Changing a minibinder against Staphylococcus aureus UreF

The target is the urease accessory protein UreF, or one domain of it: ETYMQRNVIHDEQTFIAWLKMFLTEQLTYSDGLAMRLVYDALENNDAQKVLKIDKLLFVQNLPKETRVGAKQMGTRMVKLALELYDSEWITWYHQQMKEKHAKLNPAICFTMLGHHLGVDIETIIDYYLYQNVS

The starting binder has 71 residues: MSKEDYTIILMLGFLQEVAKYAKENGISGPLSLEELEEIRDKVHSKYPYLAENDDDDDEDDDDDDDDDDDD

A model of the two together, with the target as the first chain:
Amino acid sequence: ETYMQRNVIHDEQTFIAWLKMFLTEQLTYSDGLAMRLVYDALENNDAQKVLKIDKLLFVQNLPKETRVGAKQMGTRMVKLALELYDSEWITWYHQQMKEKHAKLNPAICFTMLGHHLGVDIETIIDYYLYQNVS
Amino acid sequence: MSKEDYTIILMLGFLQEVAKYAKENGISGPLSLEELEEIRDKVHSKYPYLAENDDDDDEDDDDDDDDDDDD
Repeated sequence: ETYMQRNVIHDEQTFIAWLKMFLTEQLTYSDGLAMRLVYDALENNDAQKVLKIDKLLFVQNLPKETRVGAKQMGTRMVKLALELYDSEWITWYHQQMKEKHAKLNPAICFTMLGHHLGVDIETIIDYYLYQNVS
Repeated sequence: MSKEDYTIILMLGFLQEVAKYAKENGISGPLSLEELEEIRDKVHSKYPYLAENDDDDDEDDDDDDDDDDDD
């Protein structure tokens, strides 16, 4: 009954799913690291670290069009999140953009909202990166 | 509604549904990919894209400018 003992899979669909997960982690782990650092900064009430990460994410986007696109999406996400939720962190982040201290990044805003809602950091990161791959 | 706004609404709705699911099931750690896919599908069904409003079936008859008086 070797077929029953092989319930651990040699299925091509399972291998392809594993490959997609592996490539996703290799291609986007730097954003995942930034989101973990933001989440820790929120836990420690460390606003200056959030601003430092905001700047790092902005300069990380080498093409000018990519930087503009990320800022535009971050700005829209902040505005929509504030229409739906009373988040003190996101309110503060929006004010930092008005004061020219932040560029607004969608990964940071998403992490702030997930933190506000009590979602664990691994789920926040997994969904954000999954959305960006697909 | 723009496609970017729709995407953001889905992402924010996903966080809300994950928080609800985790609380209801007493989960304090990460969800499996299968759980995340099911929640994503639920959110997508809850917020369908509004392309149907592009049917142009609203009334295009503005009208009601009174004619100028000829006086």

The binder's first helix lies along a largely helical target surface that includes Met77, Leu80, Phe110, Leu113 and Tyr127, and its second helix reaches the target's Tyr130. All structures and outcomes here are computed, and none has been confirmed by experiment. Changed residues are always the binder's, and the residues they touch are the target's.

1. Leu15, in the first helix, rests against Phe110, Leu113, Gly114 and Val119. Is Leu15Ala a predicted upgrade or downgrade for binding? A large downgrade. The mutant cannot be placed reliably on the target, probably because a methyl group leaves this hydrophobic pocket unfilled.

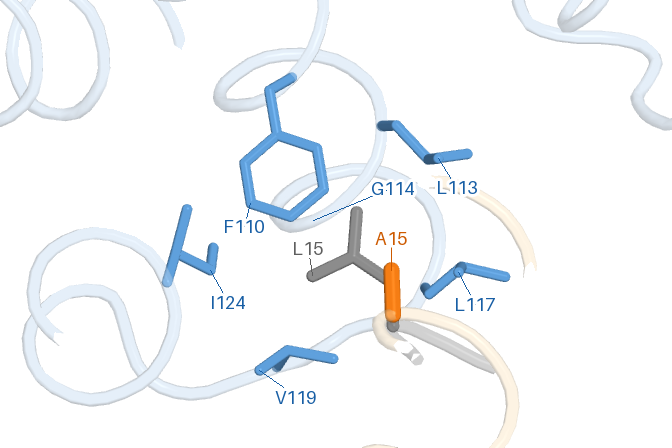
Leu15Ala near Phe110, Leu113 and Val119, with the old side chain gray, the new one orange and target residues blue. The close-ups each come from a single predicted structure, whose polar contacts are dashed; the text goes by what most predictions agree on, which may be fewer bonds.

2. Leu12 touches Leu80, Ala81 and Leu113. Does Leu12Phe hurt or help predicted binding? It helps, and becomes the running best. The ring keeps those partners and adds Met77 and Tyr85, apparently filling a broad nonpolar hollow more completely.

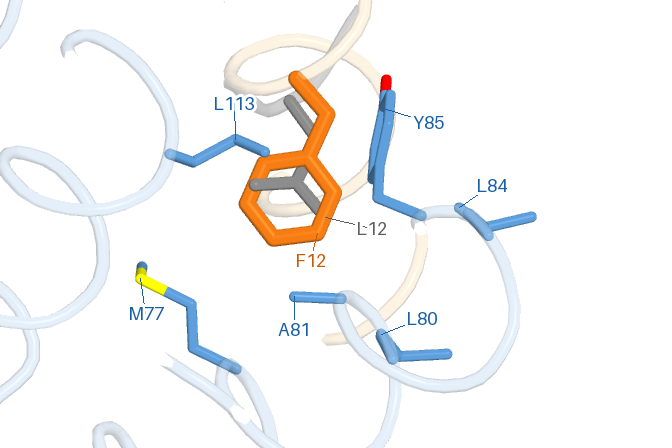
Leu12Phe among Met77, Leu80, Ala81, Tyr85 and Leu113.

3. Leu15Arg replaces the leucine beside Phe110, Leu113, Gly114 and Val119. Is the target predicted to be held more firmly than by the running best? No, far less firmly. No trustworthy binding arrangement emerges, likely because burying a charge among nonpolar groups is costly.

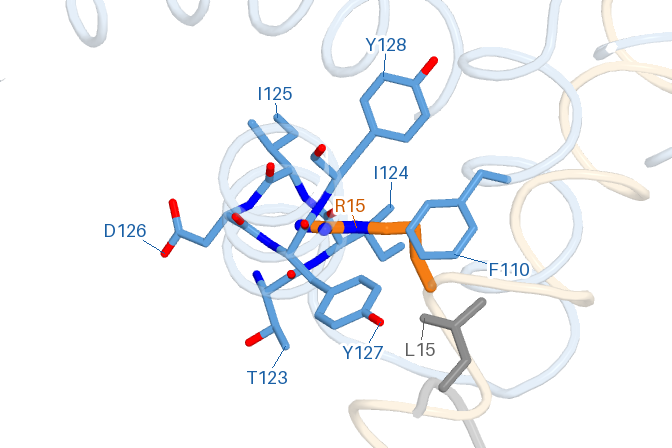
Leu15Arg laid onto the earlier design's pose, near Phe110, Ile124 and Tyr127.

4. In the first helix, Glu4 has no lasting partner, Ile8 touches Met73, Arg76, Met77 and Leu80, Phe14 touches Thr123 and Tyr127, and Ala19 meets Leu117. Is Glu4Phe/Ile8Asn/Phe14His/Ala19Gly a poorer predicted binder than the running best? Yes, poorer. The binder shifts and Phe4 finds Met73 and Arg76, but Asn8 and Gly19 only graze the target, while His14 keeps just Tyr127. Lost nonpolar surface may be responsible, though no single change can be blamed.

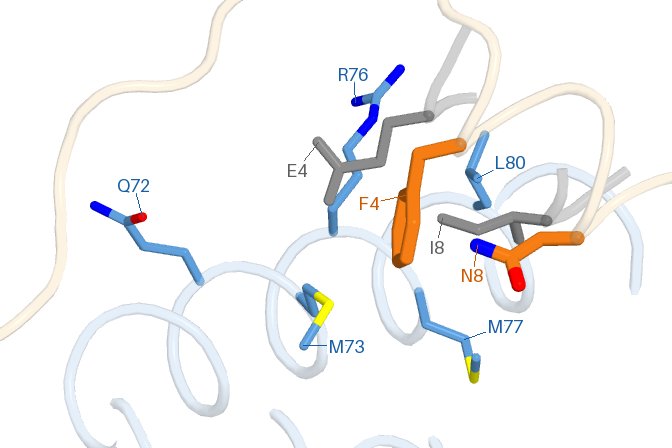
Ile8Asn and Glu4Phe beside Met73, Arg76, Met77 and Leu80.

5. Arg40, in the second helix, lies against Tyr130. Is Arg40Trp a modelled upgrade or downgrade? A large downgrade. Tryptophan meets Tyr127 instead, suggesting that a rigid ring cannot replace arginine's flexible reach to Tyr130.

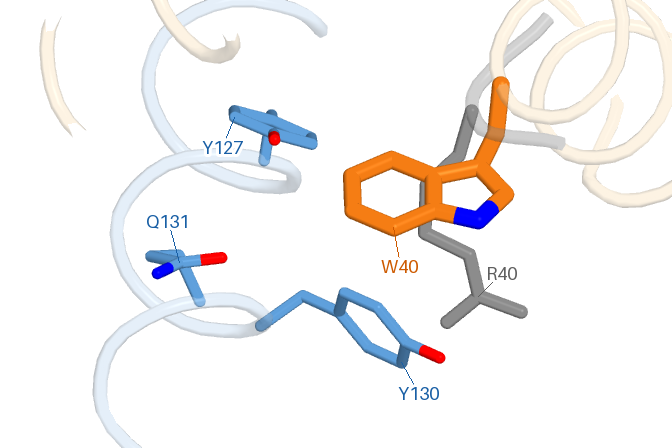
Arg40Trp near Tyr127, Tyr130 and Gln131.

6. Phe12 sits among Met77, Leu80, Ala81, Tyr85 and Leu113. Say whether Phe12Met hurts or helps computed binding. It hurts. Methionine gains Leu84 but loses Met77 and Tyr85, so a slender chain seems to span this hollow less well than a ring.

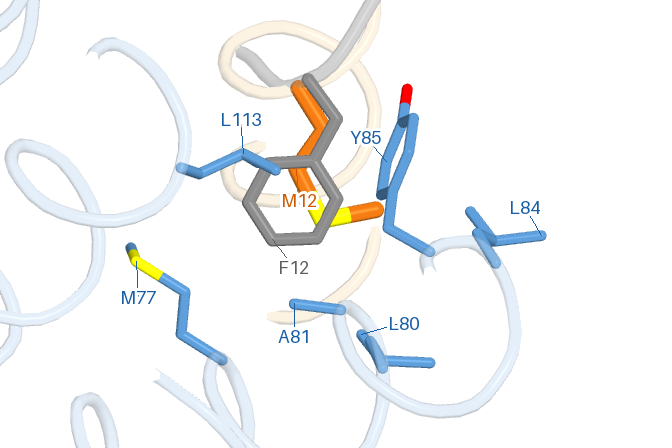
Phe12Met among Met77, Leu80, Leu84 and Tyr85.

7. Gln16 lies against Tyr85 and hydrogen-bonds to it. Is Gln16Trp expected to hold the target more firmly than the running best? No, less firmly. Tryptophan merely brushes Tyr85 and Leu117, and the binder's Phe12 loses Tyr85 too. Its bulk probably disturbs the packing while forfeiting the hydrogen bond.

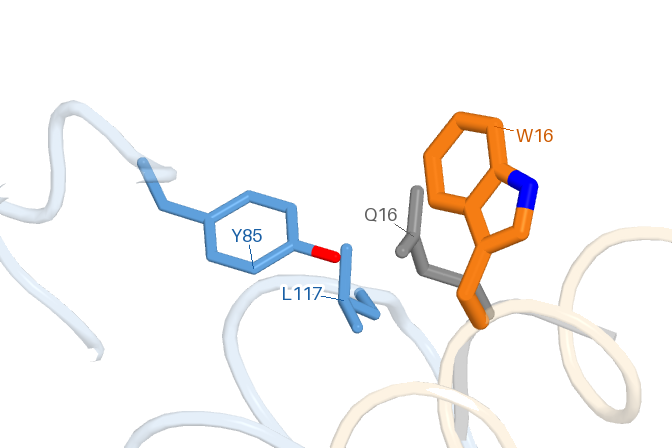
Gln16Trp beside Tyr85 and Leu117.

8. Gln16Glu/Ala22Lys alters Tyr85's hydrogen-bond partner and an alanine with no regular contact. Is this mutant a poorer predicted binder? No, a better one, and both changes carry forward. Glu16 preserves the hydrogen bond, while Lys22 forms a salt bridge with Asp120. That charge pair is a plausible source of the gain, but neither change is tested alone.

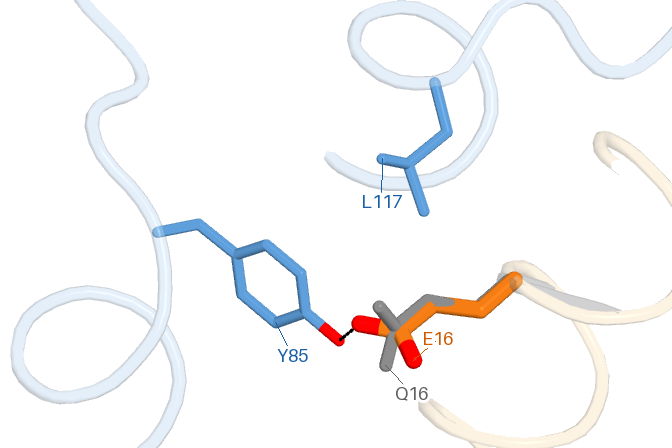
Gln16Glu beside Tyr85 and Leu117.

9. Met11 nestles against Met77, Phe110, Tyr127 and Tyr128. Is Met11Arg an upgrade or a downgrade in predicted binding? A large downgrade. Arginine abandons those residues to touch Gln131 and hydrogen-bond to Asn132. In this setting, polar contacts seem a poor exchange for hydrophobic packing.

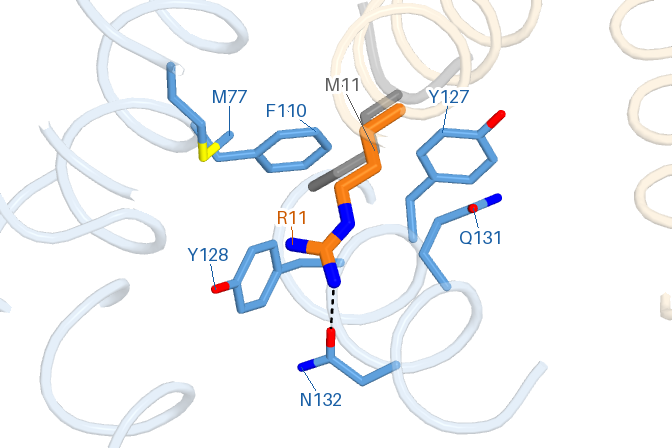
Met11Arg with Met77, Phe110, Tyr127, Gln131 and Asn132.

10. Met11Arg/Leu36Ile replaces that same methionine and a second-helix leucine that skims Thr123. Does the pair hurt or help modelled binding? It hurts, though less than Met11Arg alone. The binder shifts, Arg11 lies against Tyr128 and hydrogen-bonds to its backbone, and Ile36 grazes Tyr127 and Gln131. Ile36 may permit a pose that accommodates arginine better.

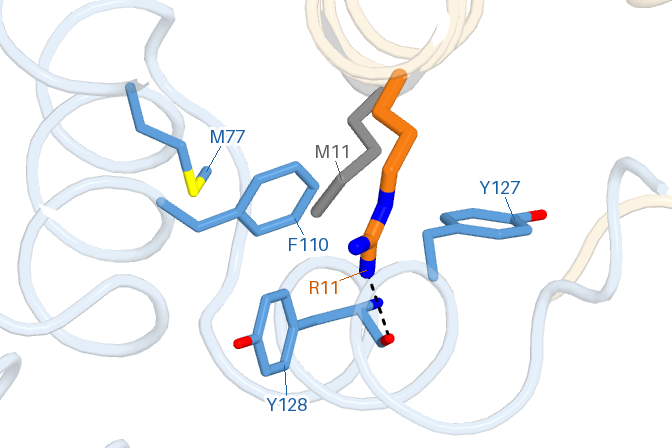
Met11Arg near Met77, Phe110, Tyr127 and Tyr128.

11. Glu37, in the second helix, makes no consistent contact. Is Glu37Ile predicted to grip the target more firmly? No, about as firmly, and it is not kept. Isoleucine finds no lasting partner either, which probably explains the tie.

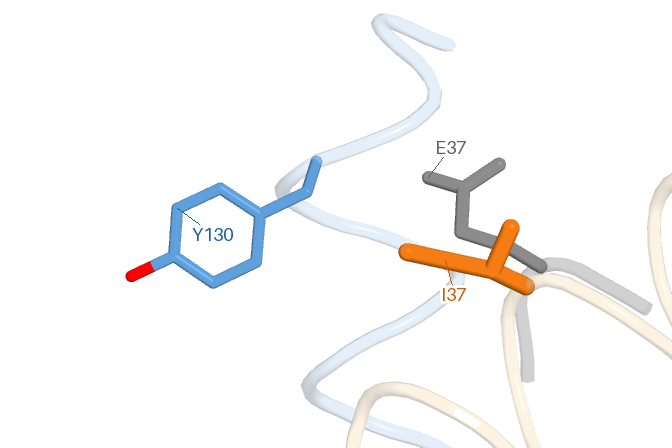
Glu37Ile with Tyr130.

12. Met11Arg/Val18Ala/Leu36Ile/Glu37Ile joins the changes at the packed Met11, the lightly touching Leu36 and the free Glu37 with one at Val18, which contacts Val119 and Thr123. Is it a poorer predicted binder? No, it is better, and becomes the running best. Arg11 now lies against Phe110 and Tyr127, Ile36 against Thr123 and Tyr127, and Ile37 against Tyr130. Ala18 loses contact, but the backbone of the binder's Leu31 hydrogen-bonds to Thr123. Perhaps the smaller alanine lets the loop and second helix settle closer, although the gain belongs to the combination.

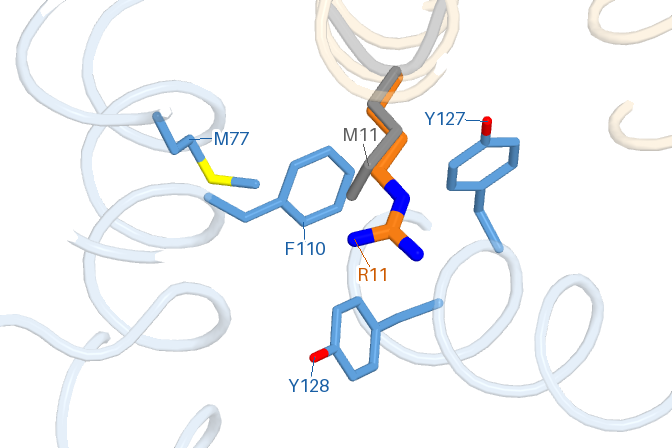
Met11Arg amid Met77, Phe110, Tyr127 and Tyr128.

13. Glu4 now touches Met73, and Phe14 meets Thr123 and Tyr127, while Leu33 skims Tyr130 and Asp63, in the acidic tail, skims Lys79. Is Glu4Tyr/Phe14Leu/Leu33Met/Asp63Trp a computed upgrade or downgrade? A downgrade. Tyr4 hydrogen-bonds to Gln72, but Leu14 loses Thr123, and Met33 and Trp63 find no stable partners. The binder shifts, pulling its Ile36 from Thr123 and its Ile37 from Tyr130, which may outweigh the new bond.

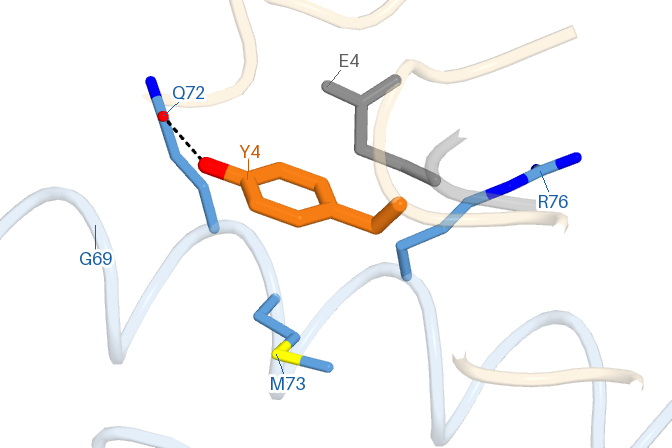
Glu4Tyr near Gln72, Met73 and Arg76.

14. Phe14 contacts Thr123 and Tyr127, while Arg40 lies against Tyr127 and Tyr130 and hydrogen-bonds to the latter. Does Phe14His/Arg40Ala hurt or help predicted binding? It hurts greatly. His14 retains only Tyr127, Ala40 touches Tyr130 without the hydrogen bond, and the shifted binder's Leu31 leaves Thr123. Together the changes seem to loosen the hold around both tyrosines.

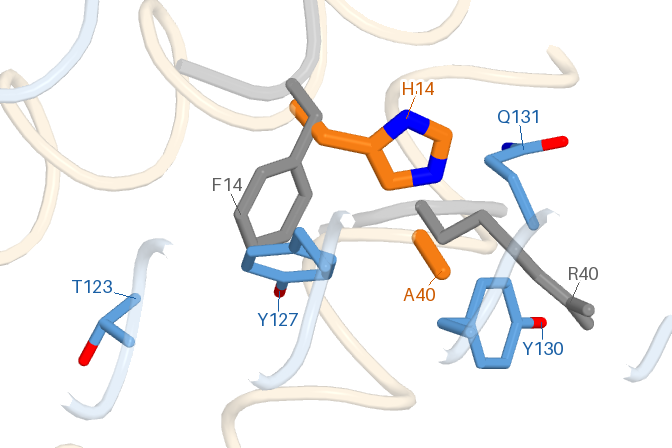
Arg40Ala and Phe14His near Thr123, Tyr127 and Tyr130.

15. Phe14His alone replaces the ring touching Thr123 and Tyr127. Is the modelled hold on the target firmer than the running best's? No, less firm. Histidine keeps Tyr127 and hydrogen-bonds to Gln131, but loses Thr123, and second-helix contacts slip. The larger nonpolar ring appears to fit better. Since this loss is milder than the previous mutant's, Arg40Ala likely added harm there.

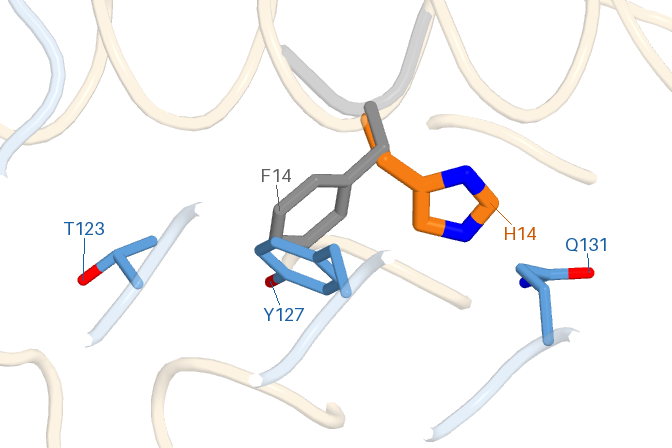
Phe14His beside Thr123, Tyr127 and Gln131.

16. Asp56, in the tail, has no persistent partner. Is Asp56Gly a poorer predicted binder? No, a roughly equivalent one, and it is not kept. Glycine also stays clear of the target, so the interface presumably has little to lose or gain.

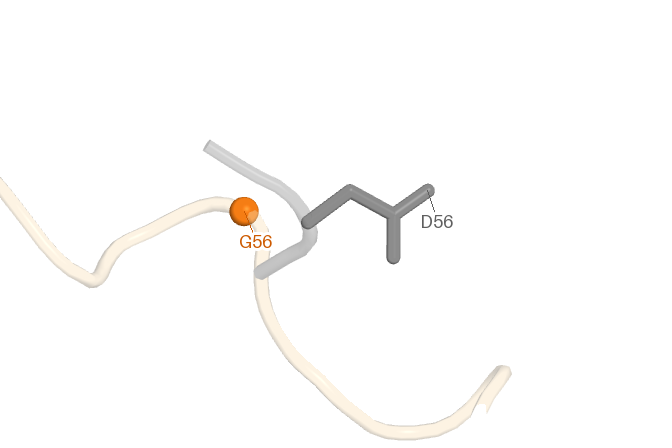
Asp56Gly, with the old binder laid onto the new pose and no target residue close enough to draw.

17. Phe12 fills the hollow between Met77 and Tyr85, Leu15 touches Phe110, Leu113 and Gly114, Asp60 is free, and Asp67 forms a salt bridge with Lys100. Is Phe12Glu/Leu15Val/Asp60Lys/Asp67Trp a predicted upgrade or downgrade? A large downgrade, with no dependable placement on the target. A buried charge at 12 and a shortened side chain at 15 are likely culprits, though neither is isolated.

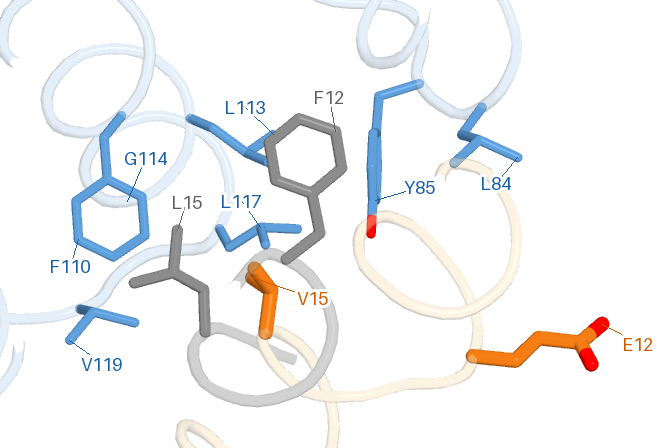
Phe12Glu and Leu15Val laid onto the earlier design's pose, near Tyr85, Phe110 and Leu113.

18. Glu4 touches Met73, Ile8 covers Met73, Arg76, Met77 and Leu80, Glu16 hydrogen-bonds to Tyr85, and Asp63 grazes Lys79. Say whether Glu4Tyr/Ile8Glu/Glu16Tyr/Asp63Tyr hurts or helps expected binding. It hurts greatly. Tyr4 touches Leu80 and hydrogen-bonds to Glu83, but Glu8 keeps only Met77, Tyr16 loses the bond to Tyr85, and Tyr63 stays free. Charge on a nonpolar patch and bulk beside Tyr85 may both contribute.

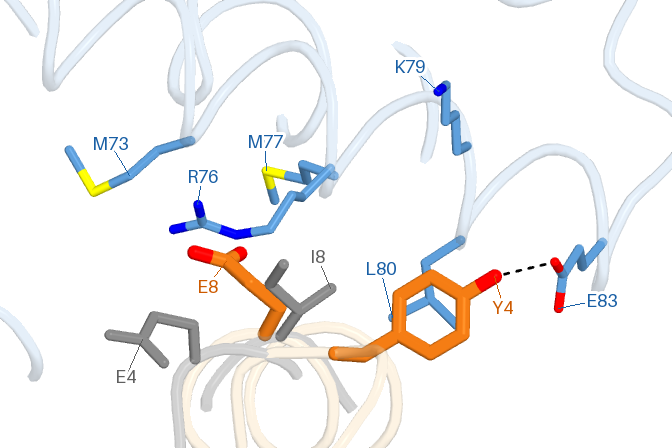
Ile8Glu and Glu4Tyr near Met73, Met77, Leu80 and Glu83.

The best design overall is mutant 12, which carries Met11Arg/Leu12Phe/Gln16Glu/Val18Ala/Ala22Lys/Leu36Ile/Glu37Ile. Its interface is confidently modelled, and it is predicted to bind far better than the starting design: MSKEDYTIILRFGFLEEAAKYKKENGISGPLSLEEIIEIRDKVHSKYPYLAENDDDDDEDDDDDDDDDDDD

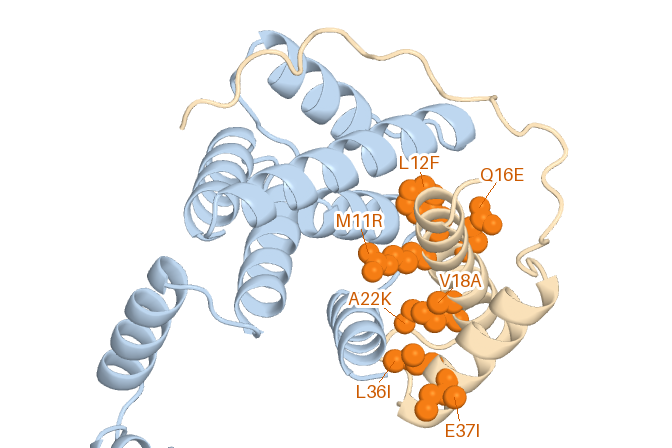
The final complex, with the target pale blue, the binder pale orange and side chains that differ from the start as orange spheres.

Against this target, the predictions favor a hydrophobic face on the binder's first helix: leucine at 15 against the target's Phe110 and Leu113, phenylalanine at 12 between Met77 and Tyr85, and phenylalanine at 14 against Thr123 and Tyr127. Isoleucine at 8 also seems suited, though it is only replaced alongside other changes. Around that face, they favor a modest hydrogen-bonding side chain at 16 for the target's Tyr85, probably lysine at 22 for Asp120, and arginine at 40 for Tyr130. Arginine at 11 is favored only together with alanine at 18 and isoleucines at 36 and 37.

They disfavor shrinking or charging position 15, polar replacements at 14 and probably at 8 and 12, and bulky rings at 16 or 40. Lone changes to residues out of contact with the target make little predicted difference, and a new hydrogen bond seldom appears to repay lost hydrophobic packing.